# Replacements in a minibinder against a Streptomyces acyl carrier protein

The target is an acyl carrier protein from an unclassified Streptomyces.

Target sequence: MTAQTAIDELIGRFARNSGRGTAPTEFADSEALVADLGFDSLDLVEFLAQIEEAWGFTIPDEDFTLDTFATVGAVRTYINARI

Starting binder sequence: SERRRRIERIERAADERLRAIRRDYIRSKSPERRRALIREYRRILEEGLAAIAALRGYSESRRRSFKRMLFAAFLAVVARKLAERAADDDDDDD

Structure prediction before any mutation:
Amino acid sequence: MTAQTAIDELIGRFARNSGRGTAPTEFADSEALVADLGFDSLDLVEFLAQIEEAWGFTIPDEDFTLDTFATVGAVRTYINARI
Amino acid sequence: SERRRRIERIERAADERLRAIRRDYIRSKSPERRRALIREYRRILEEGLAAIAALRGYSESRRRSFKRMLFAAFLAVVARKLAERAADDDDDDD
Repeated sequence: MTAQTAIDELIGRFARNSGRGTAPTEFADSEALVADLGFDSLDLVEFLAQIEEAWGFTIPDEDFTLDTFATVGAVRTYINARI
Repeated sequence: SERRRRIERIERAADERLRAIRRDYIRSKSPERRRALIREYRRILEEGLAAIAALRGYSESRRRSFKRMLFAAFLAVVARKLAERAADDDDDDD
């Protein structure tokens, strides 16, 4: 399973507007997690915690900004830079 | 795990309320009601984050960073939704 496939699967668990469920879904880089995919506000907290757990790194407090995690593309970039 | 399930229950309960507030904010035309909705949004967000931080052991710094990020996300979503409504209204004349 590719890193991008694993990232997409995790996004899909939280994406309420694109058919919620456990099945992997391809997402465009430009899709906003909250505005386009429908992540709930506190879902972002759990989503980021699951990223740390899944890939074994700790997100520094200064990186918790909307710009860092606003879109699918931003999330993919962040994770890939650290694995 | 039991801690993860407790966190998920807190998030679900808070997010149901936060989602309803966001919907009401977008639908409201009253600046007074919108200000009240923002105060309630901040209150529920802070309560949920405090509970989650206690369970996950987050520092004050991490909790504050999440609070800033999540409120910025709320404002961005609302601004986008309101802009979409304004654009749809303008398109009626085509």

Every structure and outcome here comes from computation, and no affinity has been measured.

## 1. Binder positions 41, 66 and 69

Does putting leucine in place of Tyr41, tryptophan in place of Phe66 and alanine in place of Met69 improve predicted affinity? No, it drops sharply, and the starting design remains the template, the best design so far.

Originally, Tyr41 in binder helix 2 hydrogen-bonds to target Ser41, while Phe66 and Met69 in helix 3 rest against target Leu48 and Phe64. The variant cannot be placed reliably. Disturbing that hydrophobic patch may matter, but no single replacement can be blamed.

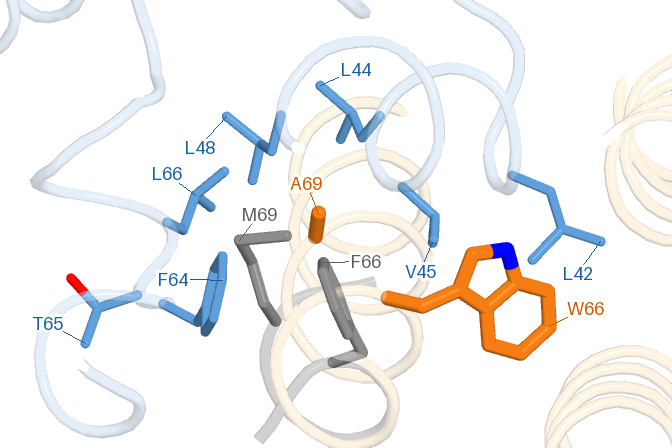
Alanine at 69 and tryptophan at 66, overlaid on the earlier pose near target Val45, Leu48 and Phe64, with old side chains gray, new ones orange and target residues blue. In every panel, a dashed line is a polar contact in that particular model; the text counts only contacts that most of the models share.

## 2. Binder position 80

Does lysine in place of Arg80 leave the target more firmly bound in the model? Yes, more firmly, and this becomes the template.

Arginine, in helix 3, touches target Ala35 and forms a salt bridge with Asp36. Lysine keeps the positive charge but here shows only the Ala35 contact. Other contacts shift both ways, leaving the gain unexplained.

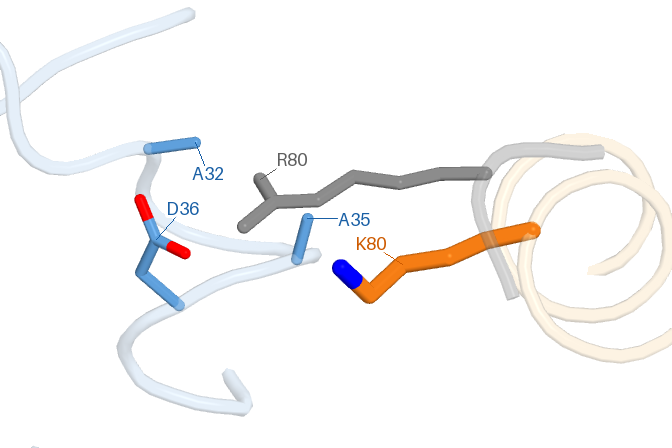
Lysine in place of Arg80, near target Ala35 and Asp36.

## 3. Binder positions 8, 15 and 66

Is it true that leucine in place of Glu8, asparagine in place of Asp15 and leucine in place of Phe66 would impair recognition? Not true; predicted recognition improves, and all three enter the template.

In helix 1, Glu8 and Asp15 sit near like charges, target Glu46 and Asp43. Leu8 instead leans against Glu46, and Asn15 hydrogen-bonds to Asp43. Binder Leu66 preserves phenylalanine's contacts with target Val45 and Phe64. Relief of repulsion is a plausible cause, though the replacements are not tested separately.

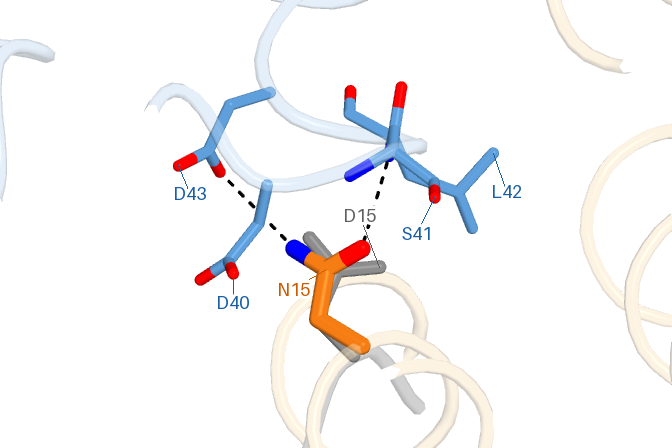
Asparagine in place of Asp15, beside target Asp40, Ser41, Leu42 and Asp43.

## 4. Binder position 62

Could you tell me whether phenylalanine in place of Arg62 raises the computed affinity? No, it falls steeply, so the template stands.

From helix 3, arginine makes salt bridges with target Glu52 and Asp61 and a hydrogen bond to the Ile59 backbone. Phenylalanine lies against target Asp61 and Phe64 but supplies none of these bonds. Binder Ser59 and Ser65 also lose their hydrogen bonds to Asp61. This acidic site appears to need more than bulk.

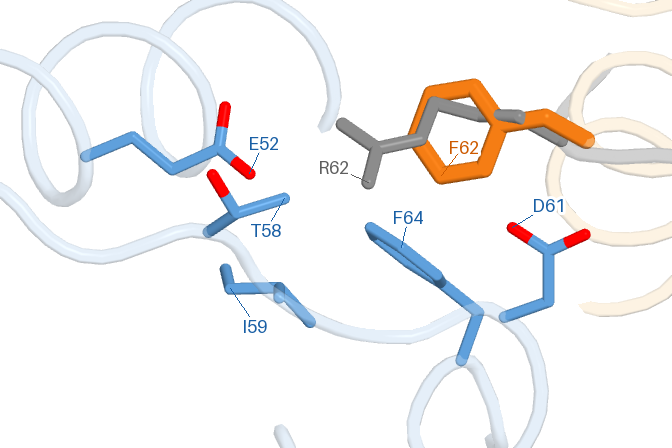
Phenylalanine in place of Arg62, among target Glu52, Ile59, Asp61 and Phe64.

## 5. Binder positions 11 and 48

With isoleucine in place of Glu11 and alanine in place of Gly48, is the target predicted to be held more firmly? No, about as firmly, and neither is kept.

Ile11, in helix 1, still touches target Leu42, but gives up both the repulsion and the contact that glutamate has with Glu46; these effects may cancel. Position 48, in helix 2, only grazes Leu42 either way.

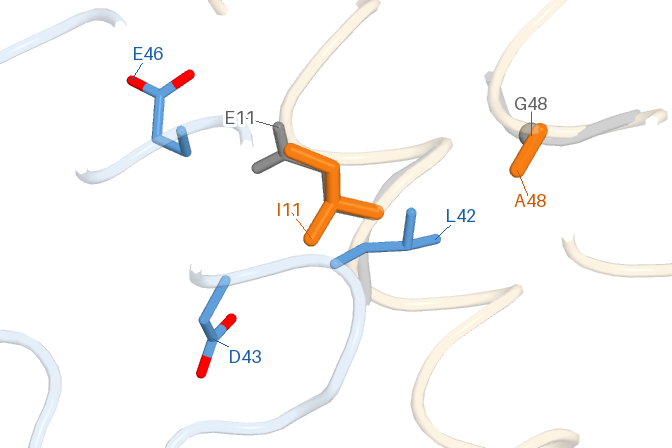
Isoleucine at 11 and alanine at 48, near target Leu42, Asp43 and Glu46.

## 6. Binder position 66

Would tyrosine in place of Leu66 impair recognition? Yes, predicted recognition suffers badly, and leucine stays.

Tyrosine retains the contacts with target Val45 and Phe64 and adds Leu48, while binder Leu70 loses Val45 and binder Ser59 loses its bond to Asp61. Since phenylalanine is accommodated here earlier, the likely trouble is the added hydroxyl, which may crowd this greasy site or lack a partner.

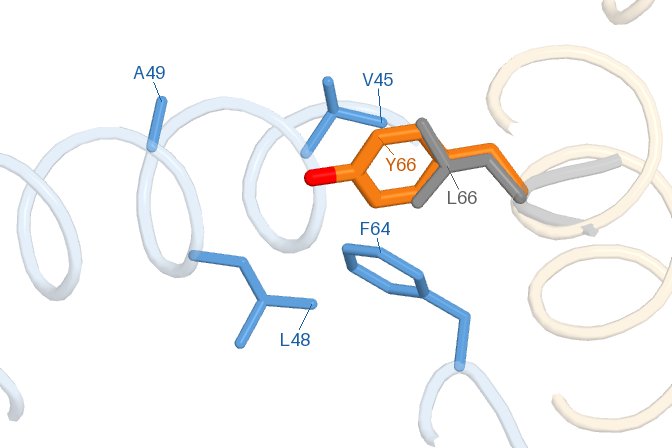
Tyrosine in place of binder Leu66, near target Val45, Leu48 and Phe64.

## 7. Binder positions 62, 70 and 72

Does modelled affinity improve with threonine in place of Arg62, alanine in place of Leu70 and leucine in place of Ala72? No, it drops a long way, and the template is unchanged.

All three lie in helix 3. Thr62 hydrogen-bonds to target Asp61 but forfeits both salt bridges and the Ile59 bond. Ala70 trades target Leu44 and Val45 for Ser41, while Leu72 meets target Leu66 as alanine does. Step 4 makes the missing arginine a suspect, though the others may contribute.

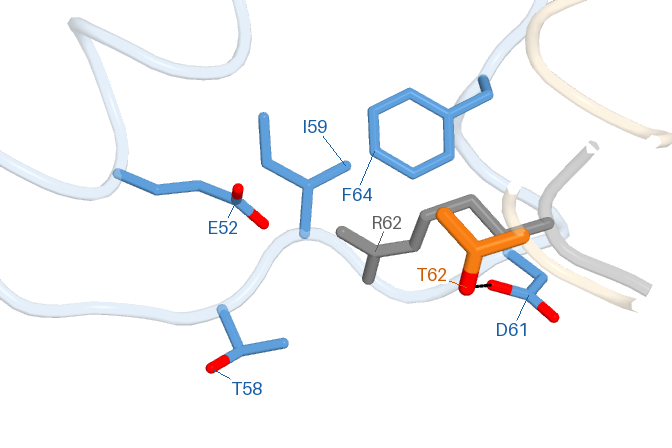
Threonine in place of Arg62, near target Glu52, Ile59, Asp61 and Phe64.

## 8. Binder positions 41, 65 and 80

I'm curious whether alanine in place of Tyr41, phenylalanine in place of Ser65 and asparagine in place of Lys80 tighten the predicted hold. No, it is far weaker, and none is adopted.

In the template, Tyr41 bonds to target Ser41, Ser65 in helix 3 bonds to the Asp61 backbone beside Phe64, and Lys80 now pairs with Asp36. The variant finds no dependable binding position. Lost polar bonds or crowding at 65 could each be responsible.

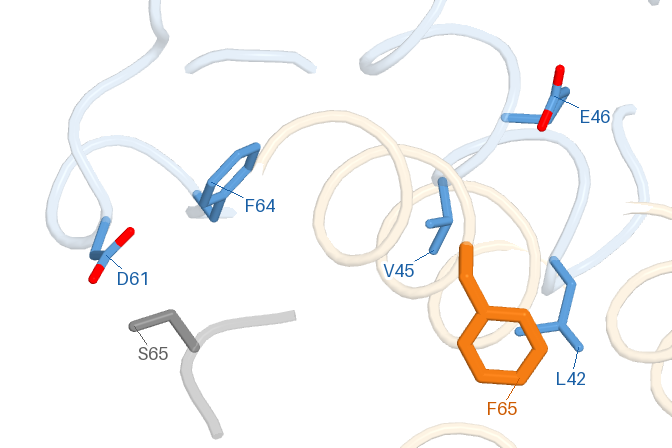
Phenylalanine in place of Ser65, overlaid on the earlier pose near target Asp61 and Phe64.

## 9. Binder position 65

Is it fair to say that alanine in place of Ser65 would impair recognition? No, predicted recognition stays about level, and the template keeps serine.

Alanine loses the hydrogen bond to the target's Asp61 backbone but still touches Phe64. That bond seems dispensable, at least when the side chain remains small.

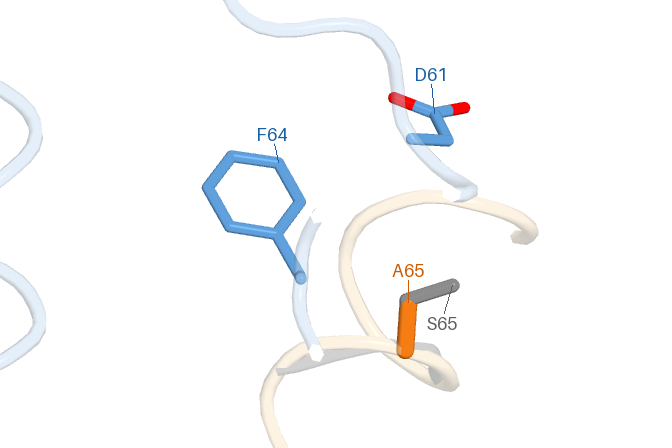
Alanine in place of Ser65, beside target Asp61 and Phe64.

## 10. Binder positions 11 and 70

Do arginine in place of Glu11 and valine in place of Leu70 improve the expected affinity? Yes, it improves, and both join the template.

Arg11 keeps the contacts with target Leu42 and Glu46, removes a like-charge pairing and adds a salt bridge to Asp43. Val70 touches target Ser41 instead of Leu44 and Val45. Set beside step 5, this suggests that supplying positive charge helps more than merely removing an acid, although valine's share is unknown.

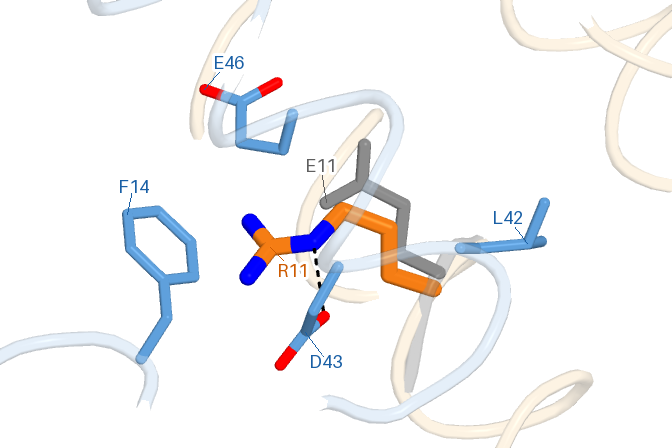
Arginine in place of Glu11, near target Leu42, Asp43 and Glu46.

## 11. Binder position 69

Does leucine in place of Met69 give a firmer predicted grip on the target? No, it is much the same, so methionine remains.

Both side chains contact target Leu44, Phe64 and Thr65, and leucine exchanges target Leu48 for target Leu66. Either medium-sized hydrophobic residue seems to fill this space adequately.

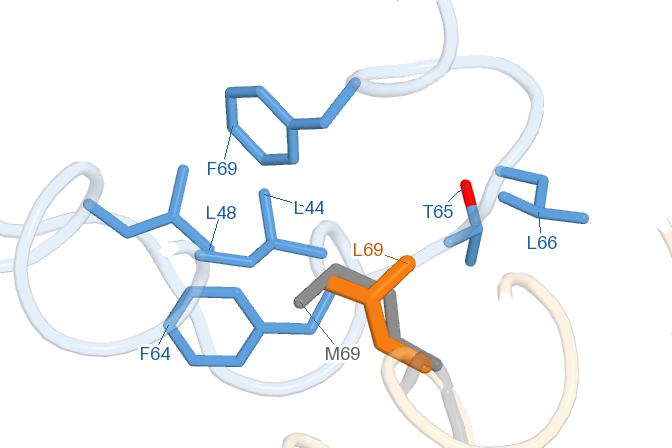
Leucine in place of Met69, among target Leu44, Leu48, Phe64, Thr65 and Leu66.

## 12. Binder positions 50 and 77

Tyrosine in place of Ala50 and alanine in place of Val77 would impair recognition: true? Not true; computed recognition holds roughly steady, and the template carries on without them.

Position 50, in helix 2, makes no lasting target contact with either residue. Ala77, in helix 3, reaches target Val34 and Ala35 just as valine does, so a methyl group may suffice there.

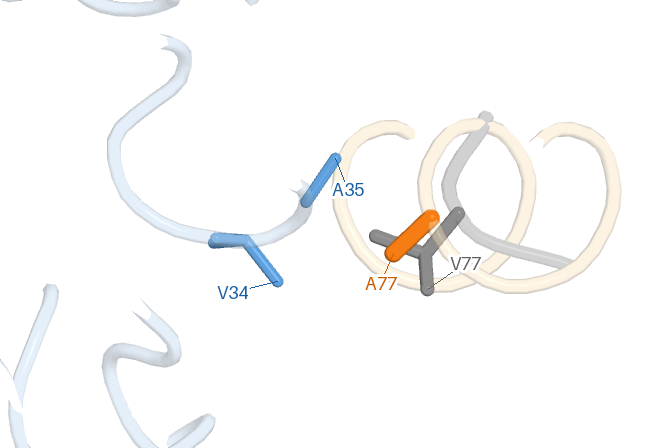
Alanine in place of Val77, against target Val34 and Ala35.

## 13. Binder positions 52 and 73

Might leucine in place of Ile52 and valine in place of Ala73 raise predicted affinity? No, it drops, and both are set aside.

Leu52, in helix 2, keeps the contact with target Leu42. In helix 3, Val73 presses on target Val34 and Leu66, which alanine only brushes. However, binder Ala72 loses target Leu66, Asn15 loses its packing against Leu42, and Ser65 loses its hydrogen bond. The extra bulk may displace the binder, though the change of shape at 52 could also matter.

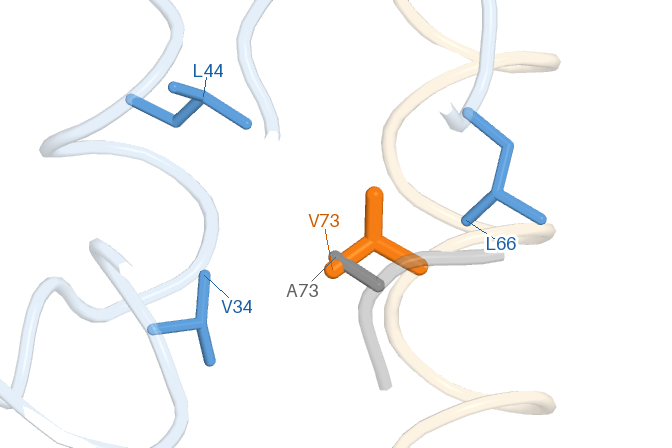
Valine in place of Ala73, near target Val34, Leu44 and Leu66.

## 14. Binder positions 19 and 62

Is the target bound more firmly in the model with glutamate in place of Arg19 and lysine in place of Arg62? No, less firmly, so both arginines stay.

Position 19, in helix 1, faces target Arg16 and Asp40, so reversing its charge just swaps which one attracts and which repels. Lys62 retains the salt bridge to target Glu52 but loses the Asp61 salt bridge and the Ile59 bond. Arginine's broad tip probably serves several partners better, but the pair is tested only together.

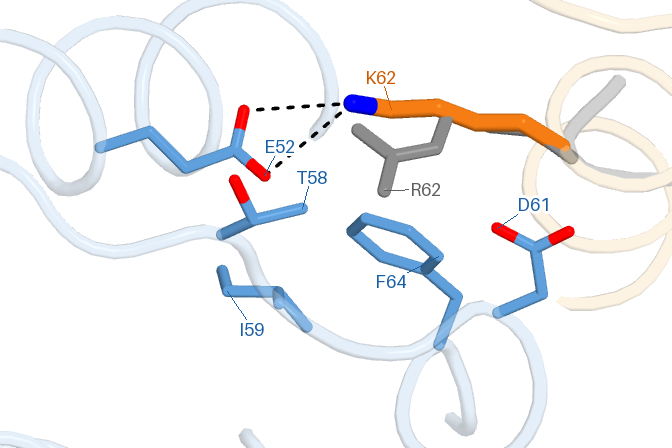
Lysine in place of Arg62, near target Glu52, Ile59 and Asp61.

## 15. Binder positions 56 and 62

Would histidine in place of Arg56 and phenylalanine in place of Arg62 harm recognition? Yes, the predicted loss is large, and the template is retained.

Arg56, in helix 2, forms salt bridges with target Glu46 and Glu53 and touches Ala49; histidine manages only a hydrogen bond to Glu46. Phe62 keeps just the contact with target Phe64. Because Phe62 alone is very costly in step 4, histidine's own effect is uncertain.

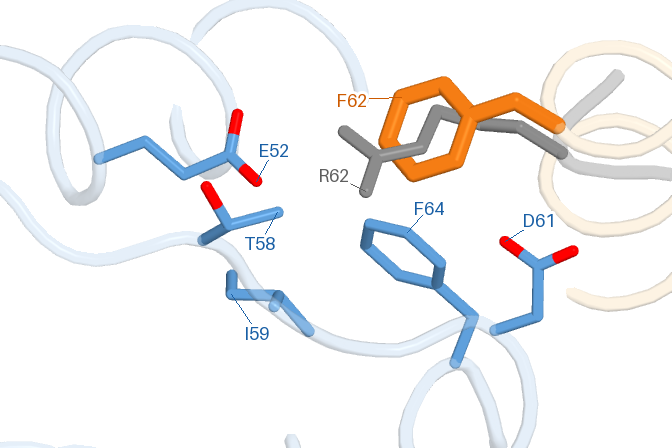
Phenylalanine in place of Arg62, near target Glu52, Asp61 and Phe64.

## 16. Binder position 76

Does threonine in place of Ala76 improve the computed affinity? No, it is essentially steady, and alanine stays.

Both residues, in helix 3, hardly reach target Leu66, which probably explains the indifference.

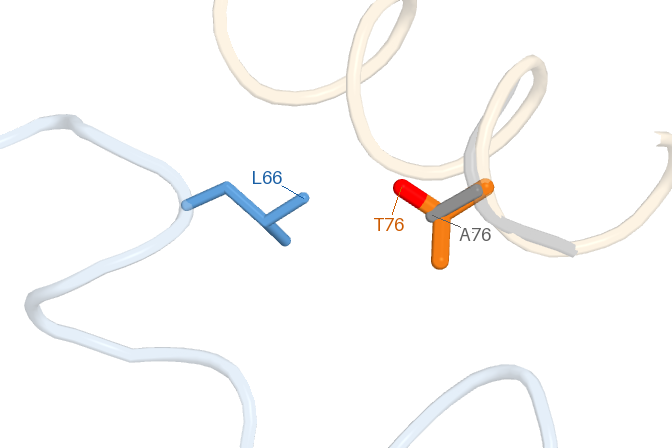
Threonine in place of Ala76, near target Leu66.

## What does this target want from a binder?

The best design is the template from step 10, carrying Leu8, Arg11, Asn15, Leu66, Val70 and Lys80. Its interface is modelled with confidence, and it is predicted to bind far better than the start.

Final binder sequence: SERRRRILRIRRAANERLRAIRRDYIRSKSPERRRALIREYRRILEEGLAAIAALRGYSESRRRSLKRMVFAAFLAVVAKKLAERAADDDDDDD

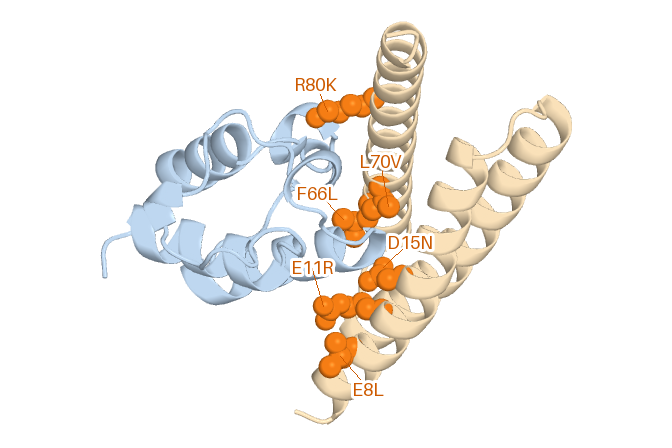
The final complex, with the target pale blue, the binder pale orange and side chains that differ from the start as orange spheres.

The predictions favor positive or neutral residues facing the target's acids. Binder Arg62 has the strongest support, linking target Glu52, Asp61 and the Ile59 backbone; every variant lacking it fares worse. Binder Arg11 and Asn15 suit target Asp43, though each arrives with other replacements. Binder Arg19, Arg56 and Lys80 pair with target Asp40, Glu46 and Asp36, respectively.

For the hydrophobic surface, the predictions favor moderate size: binder Leu66 and methionine or leucine at 69 against the target patch that includes Val45 and Phe64, with binder Leu49 and Ile52 covering target Leu42. Serine or alanine serves at binder position 65, while 50, 76 and 77 tolerate the replacements tried.

They most clearly disfavor phenylalanine at binder position 62 and tyrosine at 66. More tentatively, they argue against acids at 8, 11 and 15, added bulk at 65 or 73, and removing binder Tyr41.